# A Two-Helix Minibinder on a Molybdopterin Synthase Sulfur Carrier Subunit

The target is the molybdopterin synthase sulfur carrier subunit from a Phycisphaerae bacterium.

Target sequence: MAEDKLSCKVLFFAAAAEAVGEREQTITVGIGSTVADVFDHFASMHTALTSLQQTCAFAIDEKLVHIDTEVTDGCTMAVLPPVSGG

Starting binder sequence: SKEEDRKWFIRRMKNQEEYQKRIIRLFKEVRKNGSEELKKKLKKEVREYFEMKEMFSKILKNFLKEQ

Predicted complex (target, then binder):
């Protein structure tokens, strides 16, 4: 049943892009997955991303969202760390 | 909440100003020393600044529509 999965494009900005090594990635996740779940997936592979979670803001389809917001099929999620970069 | 979001946008605008100041300082260094490494860093910082600013503008536009 292919319908149990969602495709989500994730855009990483500034320090988040540096932590992942890419500015854009596509991920397949289960229905009901949240912004937090998607972020944690990438943080499990890129430890520098873990420390950014509490300072980042997140958007879905260019709308500010909370970390517990569910992602939707075909959405674009943005990971937006604070601008100061350090 | 709407108030938390408004505070976030204000903080973001201030952070964008600080980022711009950092880019201006880097421009001055490039003009003074001009190394290829420094020019490459400048290009990267300028790209990141504008990418973030563009996304912030889109998010703000959508926030204002929802008010």
């Amino acid at each position: 049943m292919a319908e149990d999965k969602l495709s989500c494009k994730v855009l990483f900005f500034a320090a988040a892009a540096e932590a992942v090594g890419e500015r854009e990635q596509t991920i397949t996740v289960g229905i009901g997955s949240t912004v937090a779940d998607v972020f944690d997936h990438f943080a499990s592979m890129h430890t520098a991303l873990t420390s950014l979670q509490q300072t980042c803001a997140f958007a879905i389809d260019e709308k500010l969202v909370h970390i517990d917001t569910e992602v939707t099929d075909g959405c674009t999620m943005a990971v937006l760390p604070p601008v100061s970069g350090g | 909440s709407k108030e938390e979001d408004r505070k976030w946008f204000i903080r973001r605008m201030k952070n964008q100003e600080e980022y711009q100041k950092r880019i201006i300082r880097l421009f001055k260094e490039v003009r003074k020393n001009g190394s290829e490494e420094l020019k490459k860093k400048l290009k990267k910082e300028v790209r990141e600044y504008f990418e973030m600013k563009e996304m912030f503008s889109k998010i703000l536009k959508n926030f204002l529509k929802e008010q």

All structures and all changes in binding described here were computed; none was measured in a laboratory.

1. The R12I, M55V variant of the starting design, which served as the first template, was predicted to be a much weaker binder than that template. R12 sat on the binder's first helix, where its side chain hydrogen-bonded to the backbone of the target's P81 and lay against V83. I12 kept no steady contact with the target. On the second helix, M55 had covered the target's F13, A78 and L80; the smaller V55 still met F13 and L80 but lost A78. A likely reason for the loss is that isoleucine has no polar group to replace arginine's hydrogen bond, though the pair was tested together and the shares cannot be separated. The template stayed as it was.

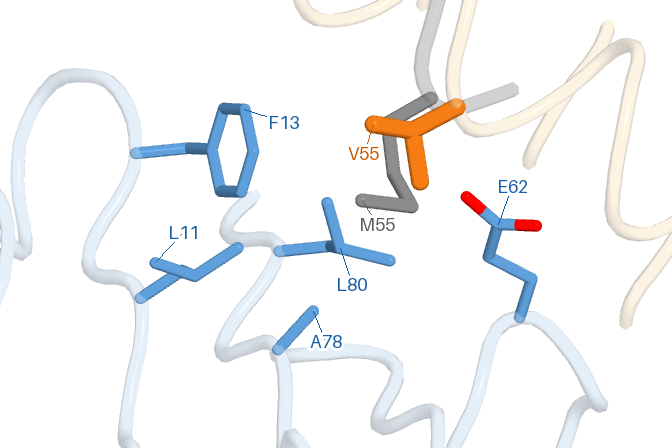
R12I, M55V: close-up of position 55, with the old side chain in gray, the new one in orange and the target's L11, F13, E62, A78 and L80 in blue. The close-ups each come from a single predicted structure, whose polar contacts are dashed; the discussion ignores those that don't recur across predictions.

2. E48D and M52L, both on the binder's second helix, were together predicted to be favorable for binding, by a plain margin. E48 had lain near the target's E18, a like charge. D48 remained near E18 but also reached A14 and formed a salt bridge with the target's R23. M52 had rested on F13 alone, whereas L52 touched F13, A14 and L80. The new pairing of opposite charges and the wider nonpolar contact both plausibly helped, but nothing here tells them apart. Both edits were carried forward into the template.

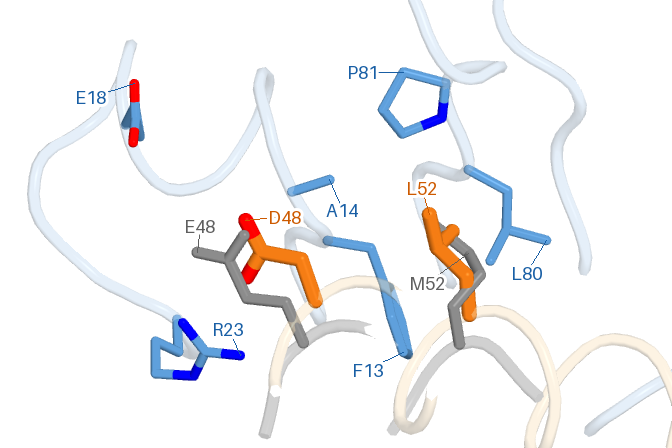
E48D, M52L: the two exchanged side chains near the target's F13, A14, E18, R23, L80 and P81.

3. For K58Y, the model expected binding to fall sharply. K58 lay on the second helix, where it covered the target's E62 and formed a salt bridge with it. With tyrosine there, the prediction no longer settled on a reliable placement of the binder, so no new contacts can be read. The probable reason is charge: tyrosine is bulky and aromatic, but it cannot supply the positive charge that lysine offered to E62. The edit was dropped and the template kept K58.

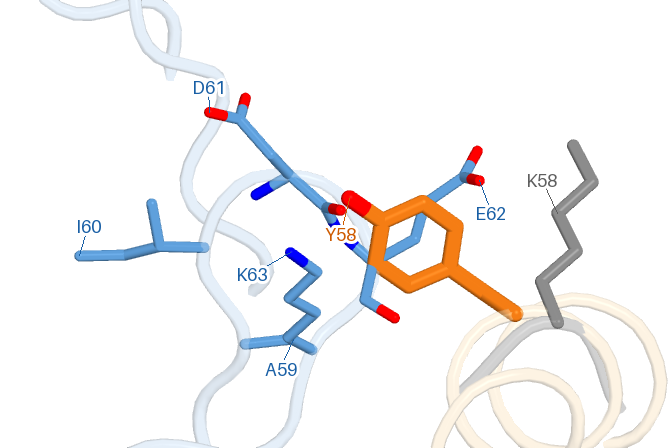
K58Y: the variant laid onto the earlier design's pose, beside the target's A59, I60, D61, E62 and K63.

4. Basically, D48L with I59T pushed predicted binding far downward. Both positions lie on the second helix. In the template, D48 touched the target's A14 and paired with R23, while I59 filled a space among A59, E62 and L64. The modelled complex lost its dependable arrangement, leaving the contacts of L48 and T59 unknown. Leucine cannot pair with R23, and threonine is smaller and more polar than isoleucine, so either edit could have done harm; the test does not say which. Neither was kept.

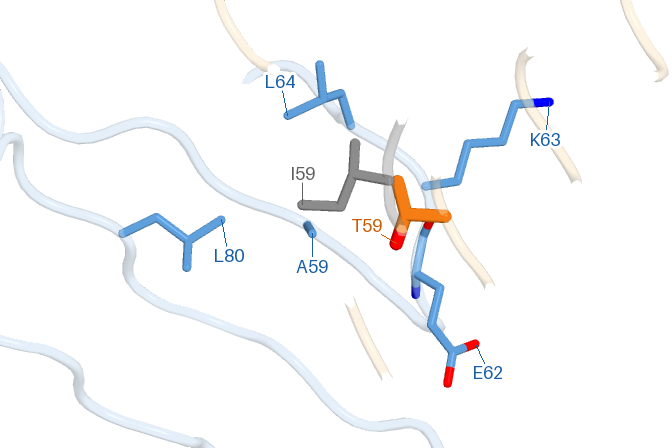
D48L, I59T: close-up of position 59, with the target's A59, E62, K63, L64 and L80.

5. The I59H variant was predicted to be a much weaker binder than the template. This step changed position 59 alone, so the effect belongs to that residue. The isoleucine had nestled against the target's A59, E62 and L64; with histidine, the model again gave no trustworthy pose. Histidine is a polar ring, and it probably suits the nonpolar surface of A59 and L64 less well than a greasy, branched side chain. I59 stayed in the template.

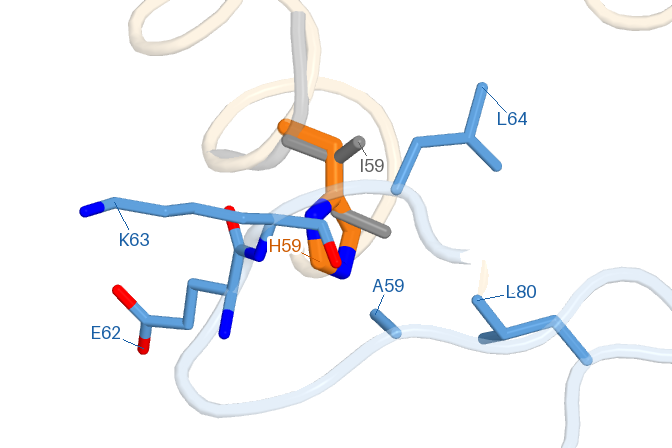
I59H: the variant laid onto the earlier design's pose, near the target's A59, E62, K63, L64 and L80.

6. Y19L was predicted to be neutral for binding. Y19, on the first helix, touched the target's V83, and L19 did the same. Leucine is nonpolar, as valine is, which may be why the exchange cost nothing. Some contacts shifted elsewhere: the binder's F9 left L64, N15 gave up a hydrogen bond to the backbone of V83, and L52 moved off A14. The predicted result did not register these losses. With no gain to show, the edit was not carried forward, and the template kept Y19.

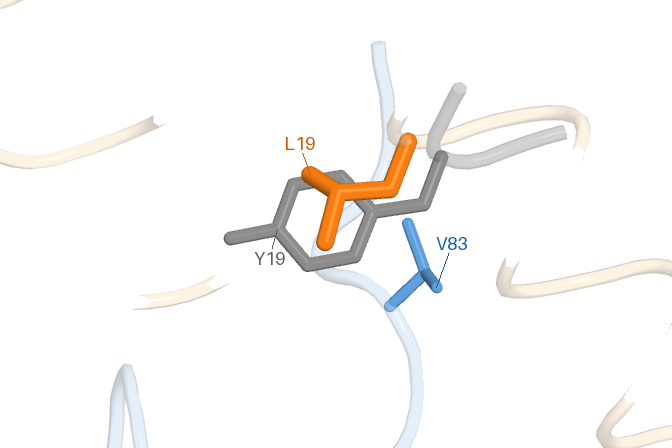
Y19L: the tyrosine and leucine side chains beside the target's V83.

7. For R12L, the model expected binding to fall, by a plain margin. This step tested position 12 without a companion edit. R12 had hydrogen-bonded to the backbone of the target's P81, and L12 made no lasting contact with the target at all. Other binder residues found new partners, among them R11 at the backbone of T55 and F56 against L80, but these did not make up the difference. The loss of arginine's polar reach is the likeliest cause, and it fits the earlier result with isoleucine. The template kept R12.

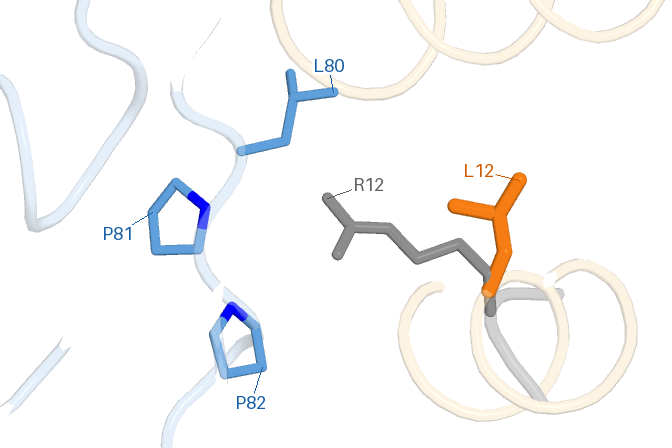
R12L: close-up of position 12 with the target's L80, P81 and P82.

8. Basically, R12L combined with K44L pushed predicted binding a long way downward. L12 again lost the hydrogen bond to the backbone of P81. K44, on the second helix, had lain against the target's E18 and formed a salt bridge with it; L44 had no steady contact. R12L alone had brought a smaller predicted loss against this same template, so K44L appears to have added harm of its own. That is reasonable, since an uncharged leucine cannot pair with a glutamate. Neither edit was kept.

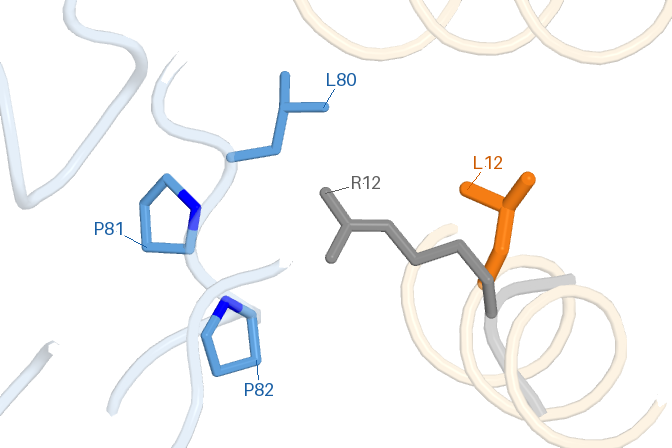
R12L, K44L: close-up of position 12, with the target's L80, P81 and P82.

9. The F9Q, Y19R variant was predicted to be a much weaker binder than the template. Both residues are on the first helix. F9 had rested on the target's L64, and Q9 found no steady partner. R19 still touched V83, as Y19 had. Around them, W8 lost its contact with A57 and R12 lost its hydrogen bond to the backbone of P81. Exchanging an aromatic ring for a polar amide beside a leucine may explain part of the fall, but the two edits were not separated. The template was unchanged.

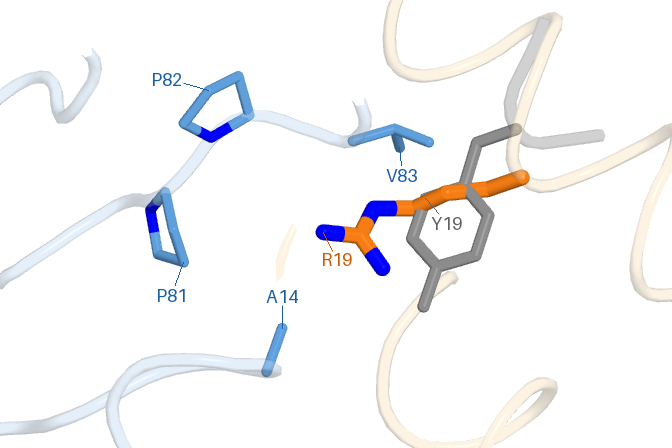
F9Q, Y19R: close-up of position 19, with the target's A14, P81, P82 and V83.

10. N33S was predicted to be favorable for binding, by a plain margin. N33 sat at the far end of the first helix, out of reach of the target, and S33 was equally remote. No contact at the interface accounts for the improvement, and the cause remains open. The edit was carried forward, and S33 joined D48 and L52 in the template.

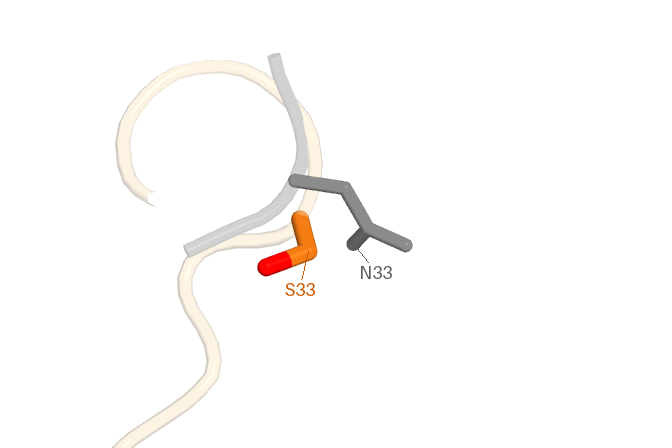
N33S: the exchanged side chains, with no target residue close enough to be drawn.

11. For D5T with Y19L, the model expected binding to fall, by a plain margin. D5, near the start of the first helix, had lain against the target's L64; the shorter T5 made only slight contact there. L19 met V83 just as Y19 had. Since Y19L alone had earlier looked neutral, D5T is the more likely source of the loss, although that test was made before N33S entered the template. Reduced cover over L64 is a possible reason. Both edits were set aside.

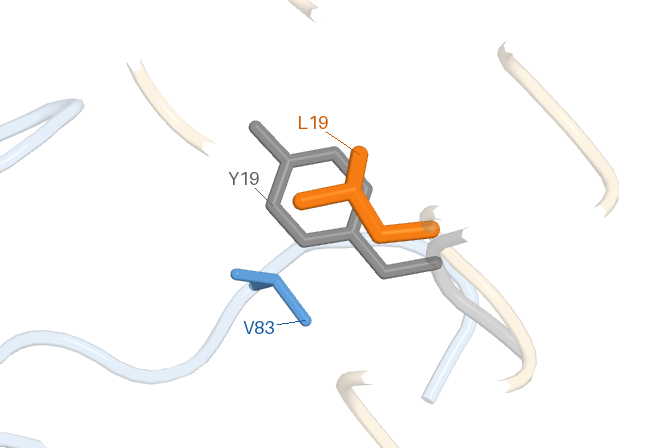
D5T, Y19L: close-up of position 19 beside the target's V83.

12. Basically, D48V together with E51Y pushed predicted binding far downward. These second-helix residues had both formed salt bridges with the target's R23; D48 also touched A14, and E51 lay along F13. The altered binder had no reliably predicted position, so its contacts cannot be described. Removing both negative charges at once probably left R23 without a partner, but the step cannot show which loss mattered more. The template kept D48 and E51.

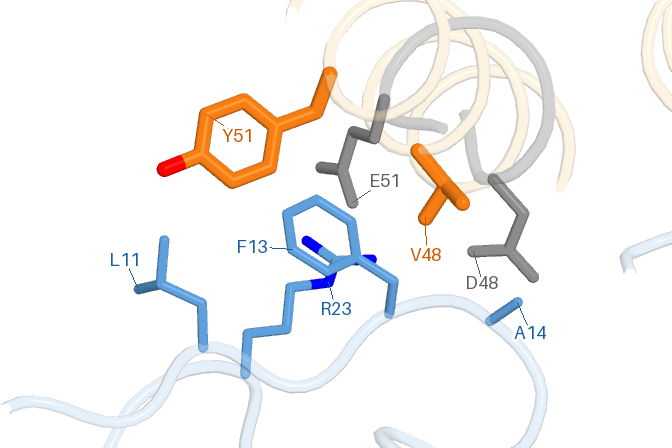
D48V, E51Y: the two exchanged side chains near the target's L11, F13, A14 and R23.

13. The N15A, R22Y variant was predicted to be a stronger binder than the template, by a plain margin. Both edits were on the first helix. N15 had rested on the target's V83, and A15 only grazed it. R22 had hydrogen-bonded to the backbone of S84 and touched G85; Y22 gave up that bond and lay over G85 and G86. Y19 also came to touch G85. Tyrosine's flat ring may suit this glycine-rich tail, but credit cannot be divided between the two edits. Both were carried forward.

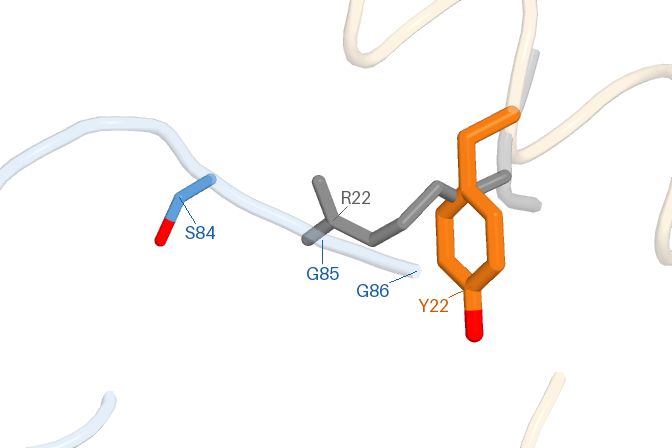
N15A, R22Y: close-up of position 22, with the target's S84, G85 and G86.

14. Q20K and M55Y were together predicted to be neutral for binding. Position 20, on the first helix, had no steady contact with the target before or after. On the second helix, M55 had covered F13 and L80. Y55 held both, spread to A59, E62 and A78, and hydrogen-bonded to the backbone of E62. This broader contact brought no predicted gain, and the contacts do not explain why. The pair was not carried forward, and the template kept Q20 and M55.

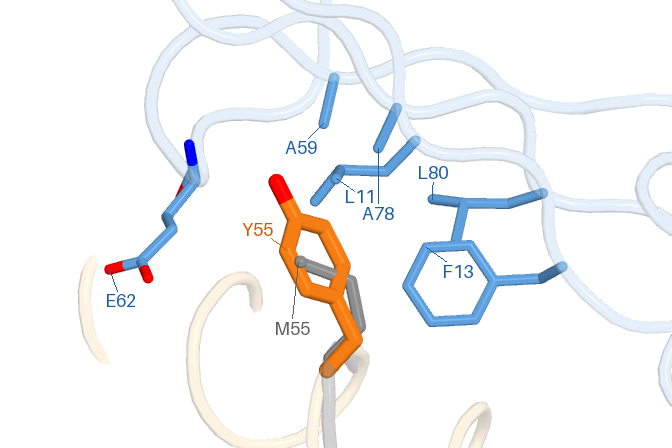
Q20K, M55Y: close-up of position 55, with the target's L11, F13, A59, E62, A78 and L80.

15. For Y19H with D48W, the model expected binding to fall, by a plain margin. Y19 had by now spread over the target's V83, S84 and G85, while H19 held only V83. W48 lay against A14, A15 and E18 but lost the salt bridge that D48 had made with R23. A large aromatic surface evidently did not compensate, perhaps because tryptophan carries no charge to offer R23. The two changes came together, so their shares are unknown. The template kept Y19 and D48.

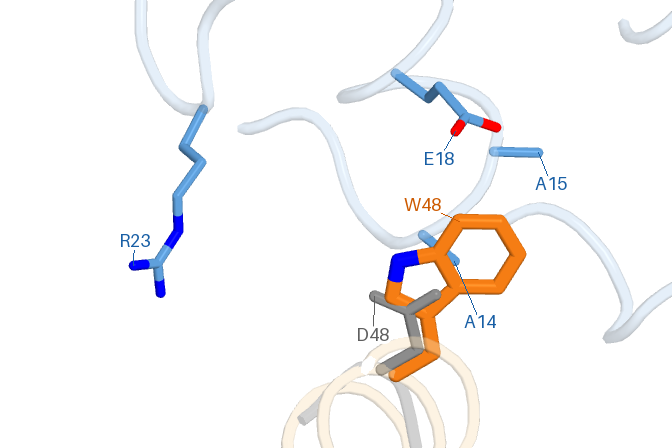
Y19H, D48W: close-up of position 48, with the target's A14, A15, E18 and R23.

16. Basically, Y49L with E51L pushed predicted binding nowhere. Position 49, on the second helix, only brushed the target's V83 with either residue. E51 had lain on F13 and formed a salt bridge with R23; L51 kept F13 but not the salt bridge. Leucine's nonpolar fit against phenylalanine may have offset the lost charge pairing, with D48 still in place. Neither edit was carried forward.

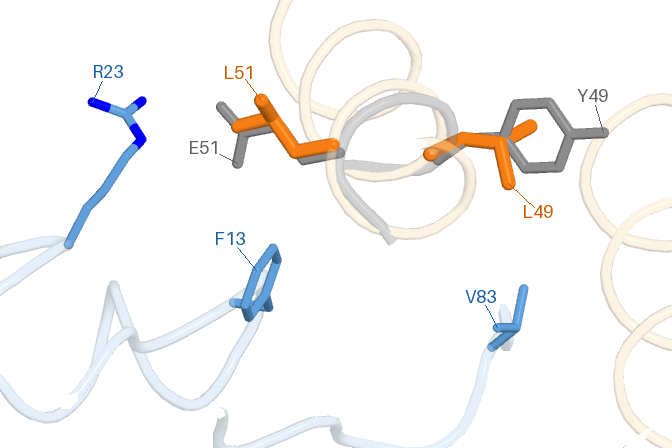
Y49L, E51L: the two exchanged side chains near the target's F13, R23 and V83.

The best design overall was therefore the template left by step 13, which carries N15A, R22Y, N33S, E48D and M52L. It was predicted to bind far better than the starting design, with a confidently modelled interface.

Final binder sequence: SKEEDRKWFIRRMKAQEEYQKYIIRLFKEVRKSGSEELKKKLKKEVRDYFELKEMFSKILKNFLKEQ

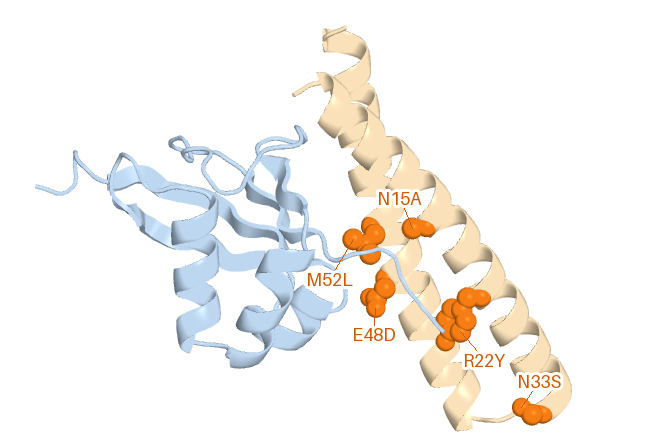
The whole final complex, with the target in pale blue, the binder in pale orange and the side chains that differ from the start shown as orange spheres.

What this target wants from a binder, as far as the predictions show, is a greasy core ringed by well-matched charges. At the core, they favor isoleucine at position 59, against the target's A59 and L64; histidine there was costly by itself. Leucine at 52 and methionine at 55 cover F13 and L80, and position 55 seems to accept tyrosine too.

Around that core, the predictions favor a positive charge at position 58 for E62 and another at 44 for E18. They favor arginine at 12, which bonds to the backbone of P81, over leucine. Aspartate at 48 faces R23, and every uncharged replacement there came with a predicted loss, though always beside another edit. The charge at 51 looks less essential, since leucine was tolerated alongside Y49L.

Along the first helix, position 19 accepts tyrosine or leucine against V83, and tyrosine at 22 appears to suit G85 and G86, with the credit shared with N15A. D5 seems worth keeping beside L64. The benefit of serine at 33 is predicted but unexplained.

The changes to avoid are those that strip a charge from a salt bridge at 44 or 58, or put a polar ring at 59. Nor should wider contact be taken as a promise of stronger binding: tyrosine at 55 and tryptophan at 48 both touched new parts of the target, and neither variant was predicted to improve on its template.